The starting design was a 118-residue nanobody modelled against an archaeal polyketide cyclase.

Starting nanobody: EVQLVESGGGVVQPGGSLRLSCAASGFTSPNDGWIWYRQAAGIERELIATILLQVYPKYVDSVKGRFTISRDNSENTMYLQMNSLRAEDTGLYYCARQSFRKGGFVYWGQGTLVTVSS

Target: MPKLERTIDIAASQDKVWQIIDDDDNYPKWNIVVNEVTKLGEGNYFFKTNVGDITSTRIETNAPESLAATQEGSPMTSLGYILKPKGDIIEATIWTEFDDANQETILGIAGEMLLKSLKKYAEHLESGGNPDEFNKK

Structure prediction before any mutation:
Amino acid sequence: MPKLERTIDIAASQDKVWQIIDDDDNYPKWNIVVNEVTKLGEGNYFFKTNVGDITSTRIETNAPESLAATQEGSPMTSLGYILKPKGDIIEATIWTEFDDANQETILGIAGEMLLKSLKKYAEHLESGGNPDEFNKK
Amino acid sequence: EVQLVESGGGVVQPGGSLRLSCAASGFTSPNDGWIWYRQAAGIERELIATILLQVYPKYVDSVKGRFTISRDNSENTMYLQMNSLRAEDTGLYYCARQSFRKGGFVYWGQGTLVTVSS
């Protein structure tokens, strides 16, 4: 199964970034692809997204360092985040497994966009910004 | 069935400008990616500019600040404004639409030739 990862530096505390990625109910606030969320059960979420409906099942949670989920209905069949401290900032990695190797380039760009959306929101909160005033676009 | 038709290619001097168009016919999702590729002689196609999710243009470093990708949803058309053209920009320019959905397809245009020479 093809795999890829992308990495970005985020000027925010690890705990703040962790609380963002661990809170699936709030994903529509910051995640560029997620429009609506419905909790189906513990660790199980239904996302209405720009690219189709996705059922997410959390399979790994190692707070505050990493998490992973399977994504039914997504070309990214699994997706995870890894957070590493880097002095006053953190290094955030998104990784994914996907079925269709022909989508590697566009899914890599999508992964970068997901990281940028995380970075943008995390740094907004770190600077004291109001979550209700955030424009994820 | 989706068809993509590029236009706007031609011969231009270094430092000049061209505007490429890619008109799509047939149905595609508005959230599918709009992509420009280029292919110079003897080189594989390279992605140079994209609009993803209708809000996030991205460029490779070699064209940043010189090329601008845009779209007109009402005419189902993508554009590439190319300014400050250089000889190394010479090549065949292709548009593509690519689905982010599981099992999604890519649709390609036939290409439009850009030649930058004095």

Every structure and binding effect described here was computed, not measured. Residues are numbered sequentially along each chain, not by an antibody scheme.

The nanobody sat across a target helix bearing Ile106, Ile109, Ala110 and Met113, and reached into the loops beside it. Binder residues Ile35, Leu47, Leu52, Leu53, Tyr56, Gln98 and Phe100 covered this nonpolar stretch. In CDR1, Asn31 hydrogen-bonded to the backbone of target Asn50, while Lys58 in CDR2 and Lys102 in CDR3 formed salt bridges with target Glu112 and Asp99, respectively. Each variant carried one swap and was compared with the best design so far, the incumbent.

## Variant 1: Ser99→Gly

Ser99 in CDR3 hydrogen-bonded through its backbone to target Gln103. With glycine there, predicted binding persisted essentially unchanged, and the starting design remained the incumbent. The hydrogen bond survived, presumably because it needed no side chain.

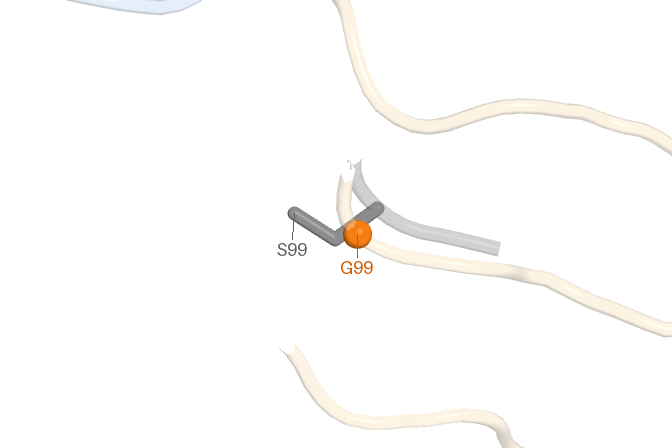
Ser99→Gly, with the old residue in gray and the new in orange; target residues, blue in close-ups, are too distant to appear here. Dashes in these pictures mark polar contacts in a single prediction; some don't hold up in repeat predictions, and the text doesn't count them.

## Variant 2: Lys102→Ser

Lys102 lay along target Gly73, Ser74 and Pro75 and paired with target Asp99. The serine variant was expected to bind less tightly than the incumbent and was set aside. It could not be placed reliably on the target, so its contacts were uncertain, but a short, neutral side chain could not have kept the salt bridge.

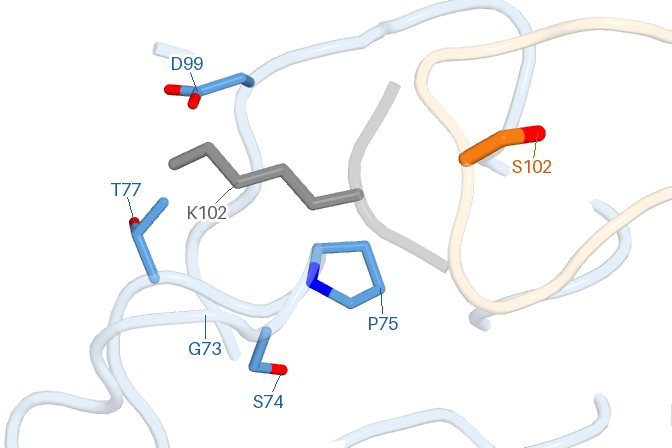
Lys102→Ser laid onto the earlier design's pose, with target Gly73, Ser74, Pro75 and Asp99.

## Variant 3: Val55→Ile

Val55 in CDR2 rested against target Lys137. Per the model, isoleucine probably did not alter affinity, and valine stayed. The larger side chain met target Ile32 and Met113 instead, while binder Ile35 and Leu47 lost touch with the helix. Gains and losses may have cancelled.

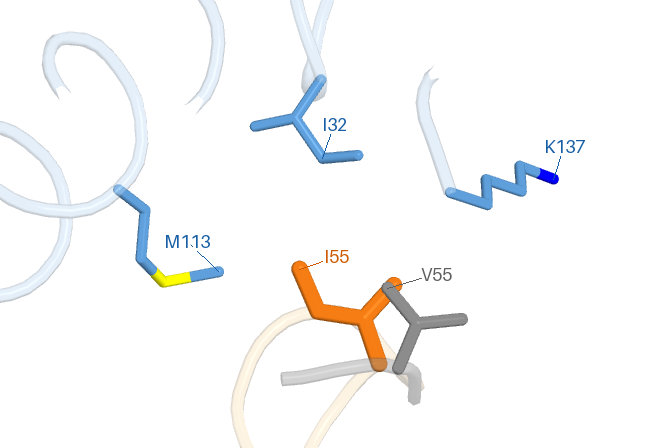
Val55→Ile with target Ile32, Met113 and Lys137.

## Variant 4: Phe100→Leu

Phe100 in CDR3 contacted target Val51, Ile106 and Ala110. The swap to leucine was predicted to favor complex formation, and this variant became the incumbent. Leu100 kept target Val51 and Ile106 but not Ala110, and binder Thr50 now reached target Ile109. A smaller hydrophobic side chain may have let the nanobody settle more comfortably against the helix.

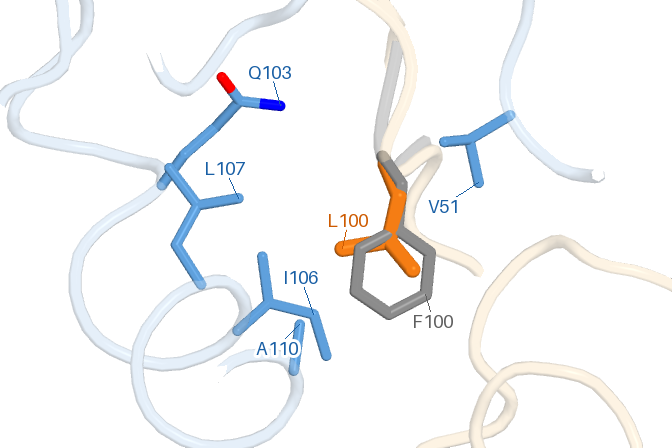
Phe100→Leu with target Val51, Ile106 and Ala110 among its neighbors.

## Variant 5: Lys102→Gly

This swap removed the side chain that ran along target Gly73 to Pro75 and bridged to target Asp99. The modelled complex was likely far looser than the incumbent's, so lysine stayed. Gly102 only grazed target Pro75, and a contact gained between binder Leu53 and target Met113 did not compensate. As with serine, lost reach and charge were plausible causes, perhaps compounded by a floppier loop.

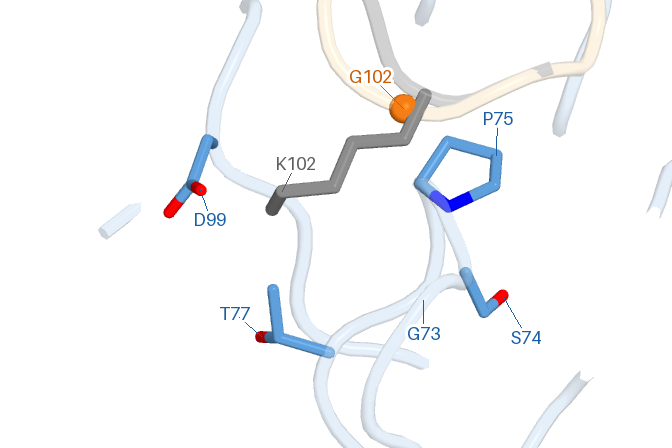
Lys102→Gly with target Gly73, Ser74, Pro75 and Asp99.

## Variant 6: Lys58→Leu

Lys58 leaned on target Ile109 and formed a salt bridge with target Glu112. The leucine mutant was expected to bind much as the incumbent did and was not kept. Leu58 touched target Met113, and binder Leu100 picked up target Ala110. Nonpolar contact may have offset the lost charge pair, or the pair may have contributed little, as is common for salt bridges exposed to water.

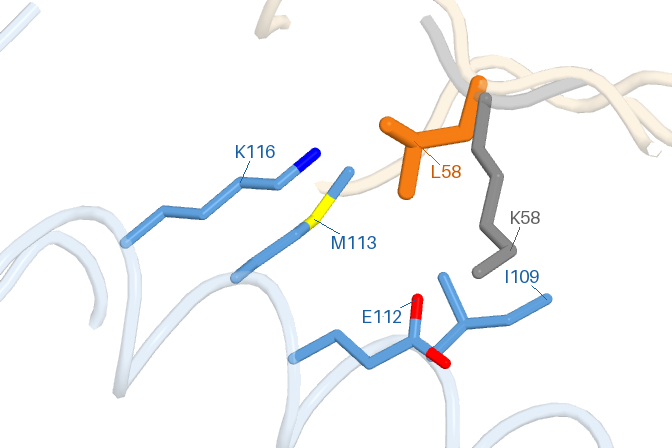
Lys58→Leu with target Ile109, Glu112, Met113 and Lys116.

## Variant 7: Gly33→Ala

Gly33 in CDR1 had no consistent contact with the target. For the alanine variant, predicted binding improved, making it the incumbent. The added methyl group met target Ile106, probably filling a small gap over the nonpolar helix face. Alanine may also have steadied the loop.

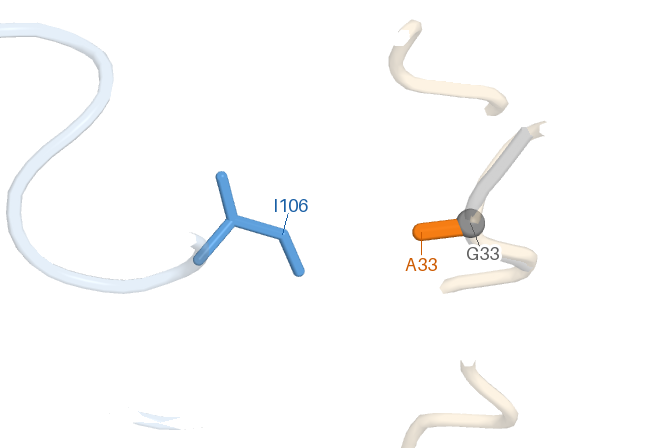
Gly33→Ala with target Ile106.

## Variant 8: Leu53→Ser

In the incumbent, Leu53 of CDR2 sat against target Val33. The serine variant was predicted to bind less tightly and was dropped. Ser53 touched target Met113 instead of Val33. A small, polar side chain was probably a poor substitute for leucine on this hydrophobic patch.

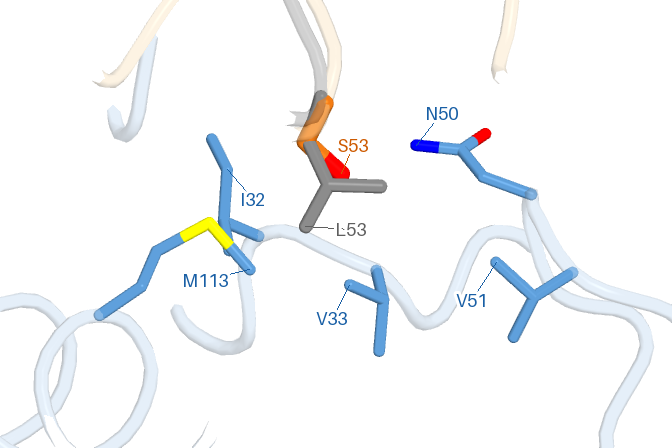
Leu53→Ser with target Ile32, Val33, Asn50, Val51 and Met113.

## Variant 9: Trp34→Val

Trp34 in CDR1 made no lasting contact with the target. Per the model, valine probably boosted affinity, and the swap was carried forward. Val34 did not engage the target either, but binder Tyr56 gained target Lys116 while binder Leu52 lost target Ile106. These contacts did not clearly explain the result, and an indirect effect on loop shape was one possibility.

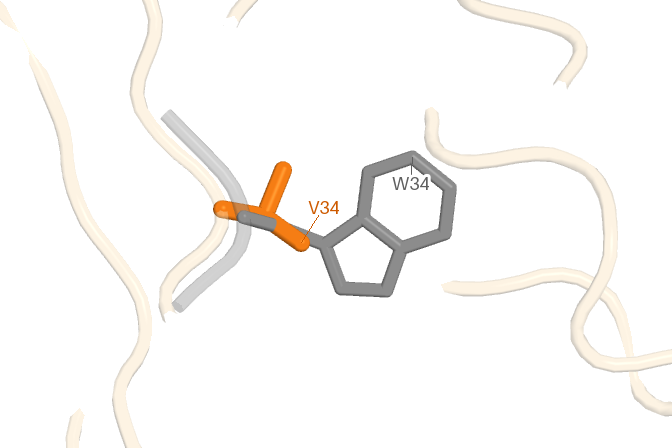
Trp34→Val, with no target residue near enough to draw.

## Variant 10: Leu53→Asn

By now Leu53 nestled among target Ile32, Val33, Asn50 and Met113. Asparagine was computed to disfavor complex formation, and the incumbent held. Asn53 retained only Met113, although binder Leu52 recovered target Ile106. Because asparagine is close to leucine in size, the result suggested that hydrophobic character mattered here as well as bulk.

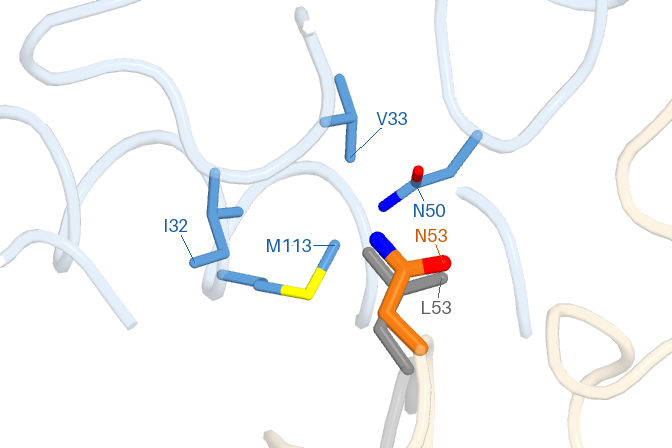
Leu53→Asn with target Ile32, Val33, Asn50 and Met113.

## Variant 11: Leu100→Ile

Leu100 lay against target Val51 and Ile106. With its isomer isoleucine, the predicted complex was looser than the incumbent's, so leucine remained. Ile100 touched the same residues, but binder Leu53 slipped off target Ile32. Branching nearer the backbone may have fitted less well, a difference that contact partners alone would not reveal.

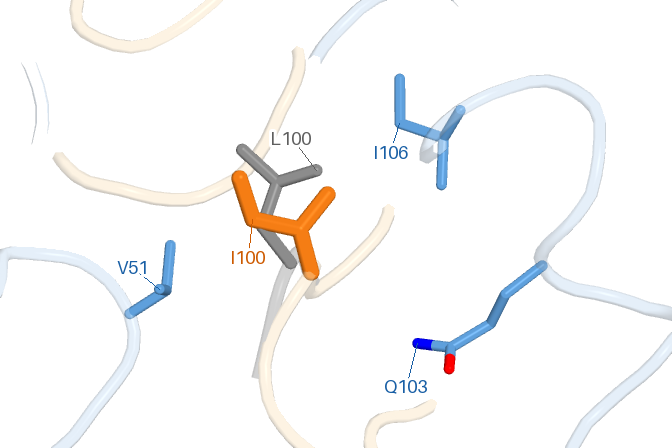
Leu100→Ile with target Val51, Gln103 and Ile106.

## Variant 12: Pro57→Ile

Pro57 in CDR2 had no stable partner on the target. The isoleucine mutant was expected to bind more avidly than the incumbent and replaced it. Ile57 also lacked a steady contact; elsewhere, binder Leu47 gained target Ile109 and binder Ile35 lost target Ile106. The contacts left the cause unclear, though releasing proline's backbone constraint might have helped neighboring residues sit better.

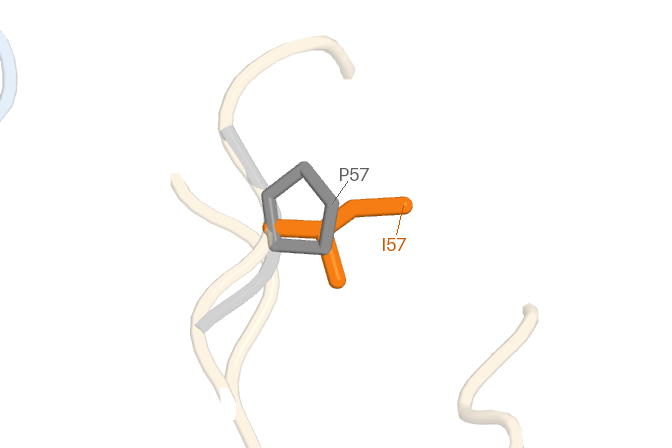
Pro57→Ile, with no target residue close enough to show.

## Variant 13: Tyr56→Phe

Tyr56 spread over target Ile109, Glu112, Met113 and Lys116. For the phenylalanine variant, computed binding stayed about the same, and tyrosine was retained. Phe56 kept all those partners, suggesting that the ring did the work and the hydroxyl added little.

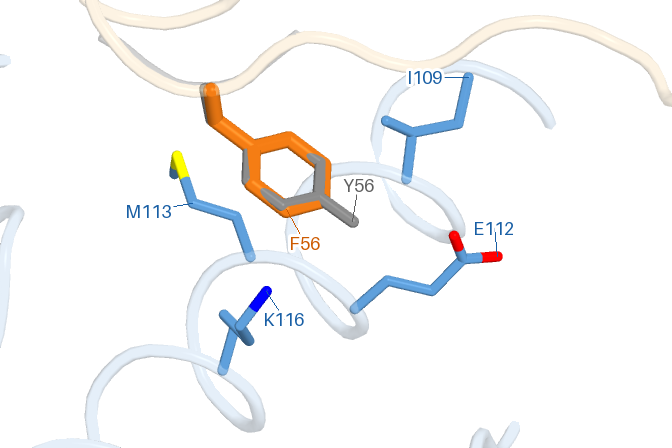
Tyr56→Phe with target Ile109, Glu112, Met113 and Lys116.

## Variant 14: Leu52→Phe

Leu52 in CDR2 pressed against target Ile109, Ala110 and Met113. The phenylalanine variant was predicted to bind far less tightly than the incumbent and was discarded. Phe52 kept those contacts and added target Ile106, but binder Leu53 lost target Ile32 and binder Tyr56 lost target Glu112. The ring may have been too bulky, wedging its neighbors away even as it touched more of the helix.

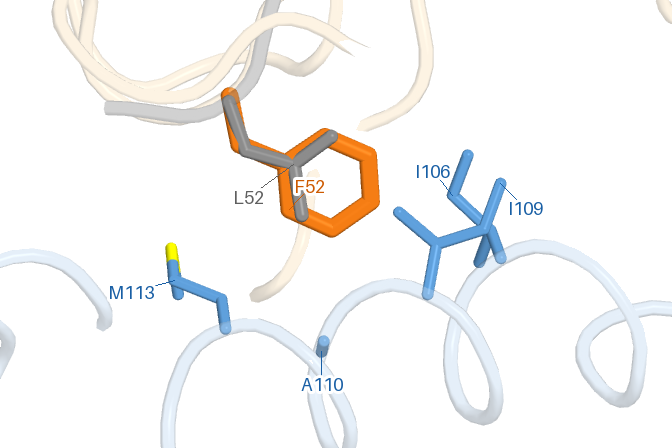
Leu52→Phe with target Ile106, Ile109, Ala110 and Met113.

## Variant 15: Leu53→Tyr

Leu53 still contacted target Ile32, Val33, Asn50 and Met113 in the incumbent. Per the model, tyrosine probably lowered affinity, and it was not adopted. Tyr53 held Asn50 and Met113 but gave up Ile32 and Val33. Binder Tyr56 also lost target Glu112, while binder Ile35 regained target Ile106. Together with serine and asparagine, this pointed to a site suited to a medium-sized aliphatic side chain.

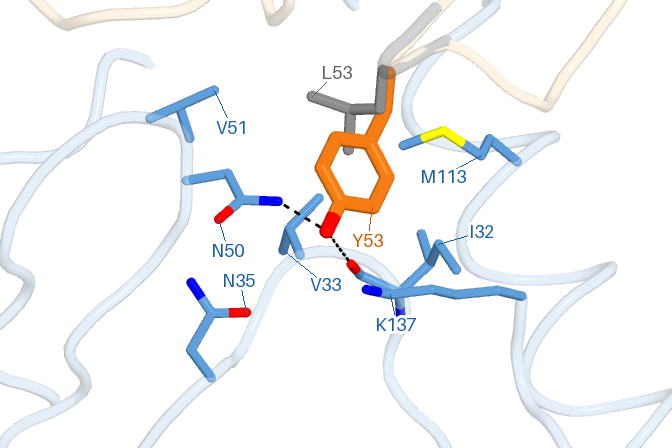
Leu53→Tyr with target residues including Ile32, Val33, Asn50 and Met113.

## Variant 16: Leu100→Thr

Leu100 spanned target Val51 and Ile106. Threonine was predicted to disfavor complex formation, leaving the incumbent in place. Thr100 merely brushed target Val51, Pro75, Gln103 and Ile106. Binder Leu53 traded target Ile32 for Val51, and binder Tyr56 lost target Glu112. New hydrogen bonds, from Tyr56 to target Lys116 and from binder Gln98 to the backbone of target Asn102, apparently could not repay the lost packing. Threonine branches early, like isoleucine, and is also smaller and polar.

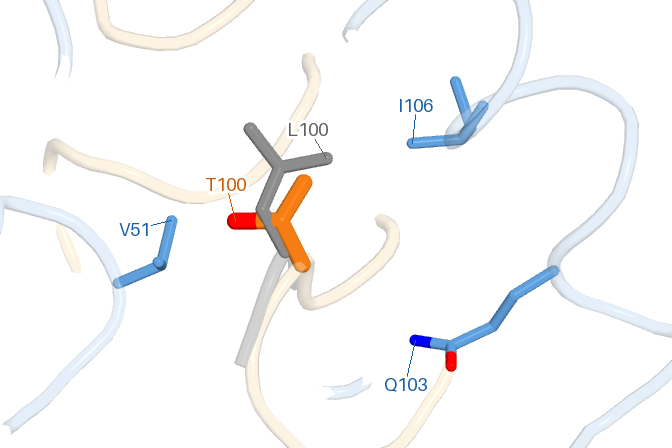
Leu100→Thr with target Val51, Gln103 and Ile106.

## The resulting design

The best design overall combined Gly33→Ala, Trp34→Val, Pro57→Ile and Phe100→Leu. It ranked far above the start in predicted binding, and its interface was modelled with confidence.

Final nanobody: EVQLVESGGGVVQPGGSLRLSCAASGFTSPNDAVIWYRQAAGIERELIATILLQVYIKYVDSVKGRFTISRDNSENTMYLQMNSLRAEDTGLYYCARQSLRKGGFVYWGQGTLVTVSS

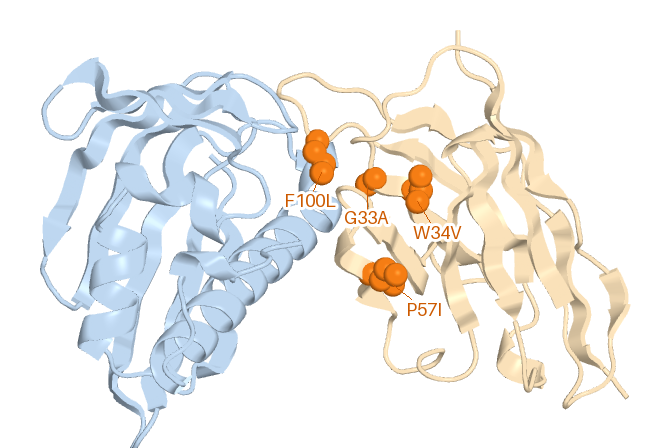
The final complex, with the target in pale blue, the binder in pale orange and side chains that differ from the start as orange spheres.

The predictions favored a binder that covered the target's nonpolar helix face, from Ile106 to Met113, and the adjoining Ile32, Val33 and Val51 with closely fitting hydrophobic side chains. On the binder, that meant leucine at positions 52, 53 and 100 and alanine at 33, with either tyrosine or phenylalanine serving at 56. They also favored the long, positively charged Lys102 opposite target Asp99, whereas the salt bridge from binder Lys58 was replaceable. Valine at binder position 34 and isoleucine at 57 appeared to help indirectly.

The choices to avoid in the binder, by the same predictions, were a bulky ring at 52, polar or aromatic replacements at 53, aromatic or early-branching side chains at 100, and short, uncharged residues at 102.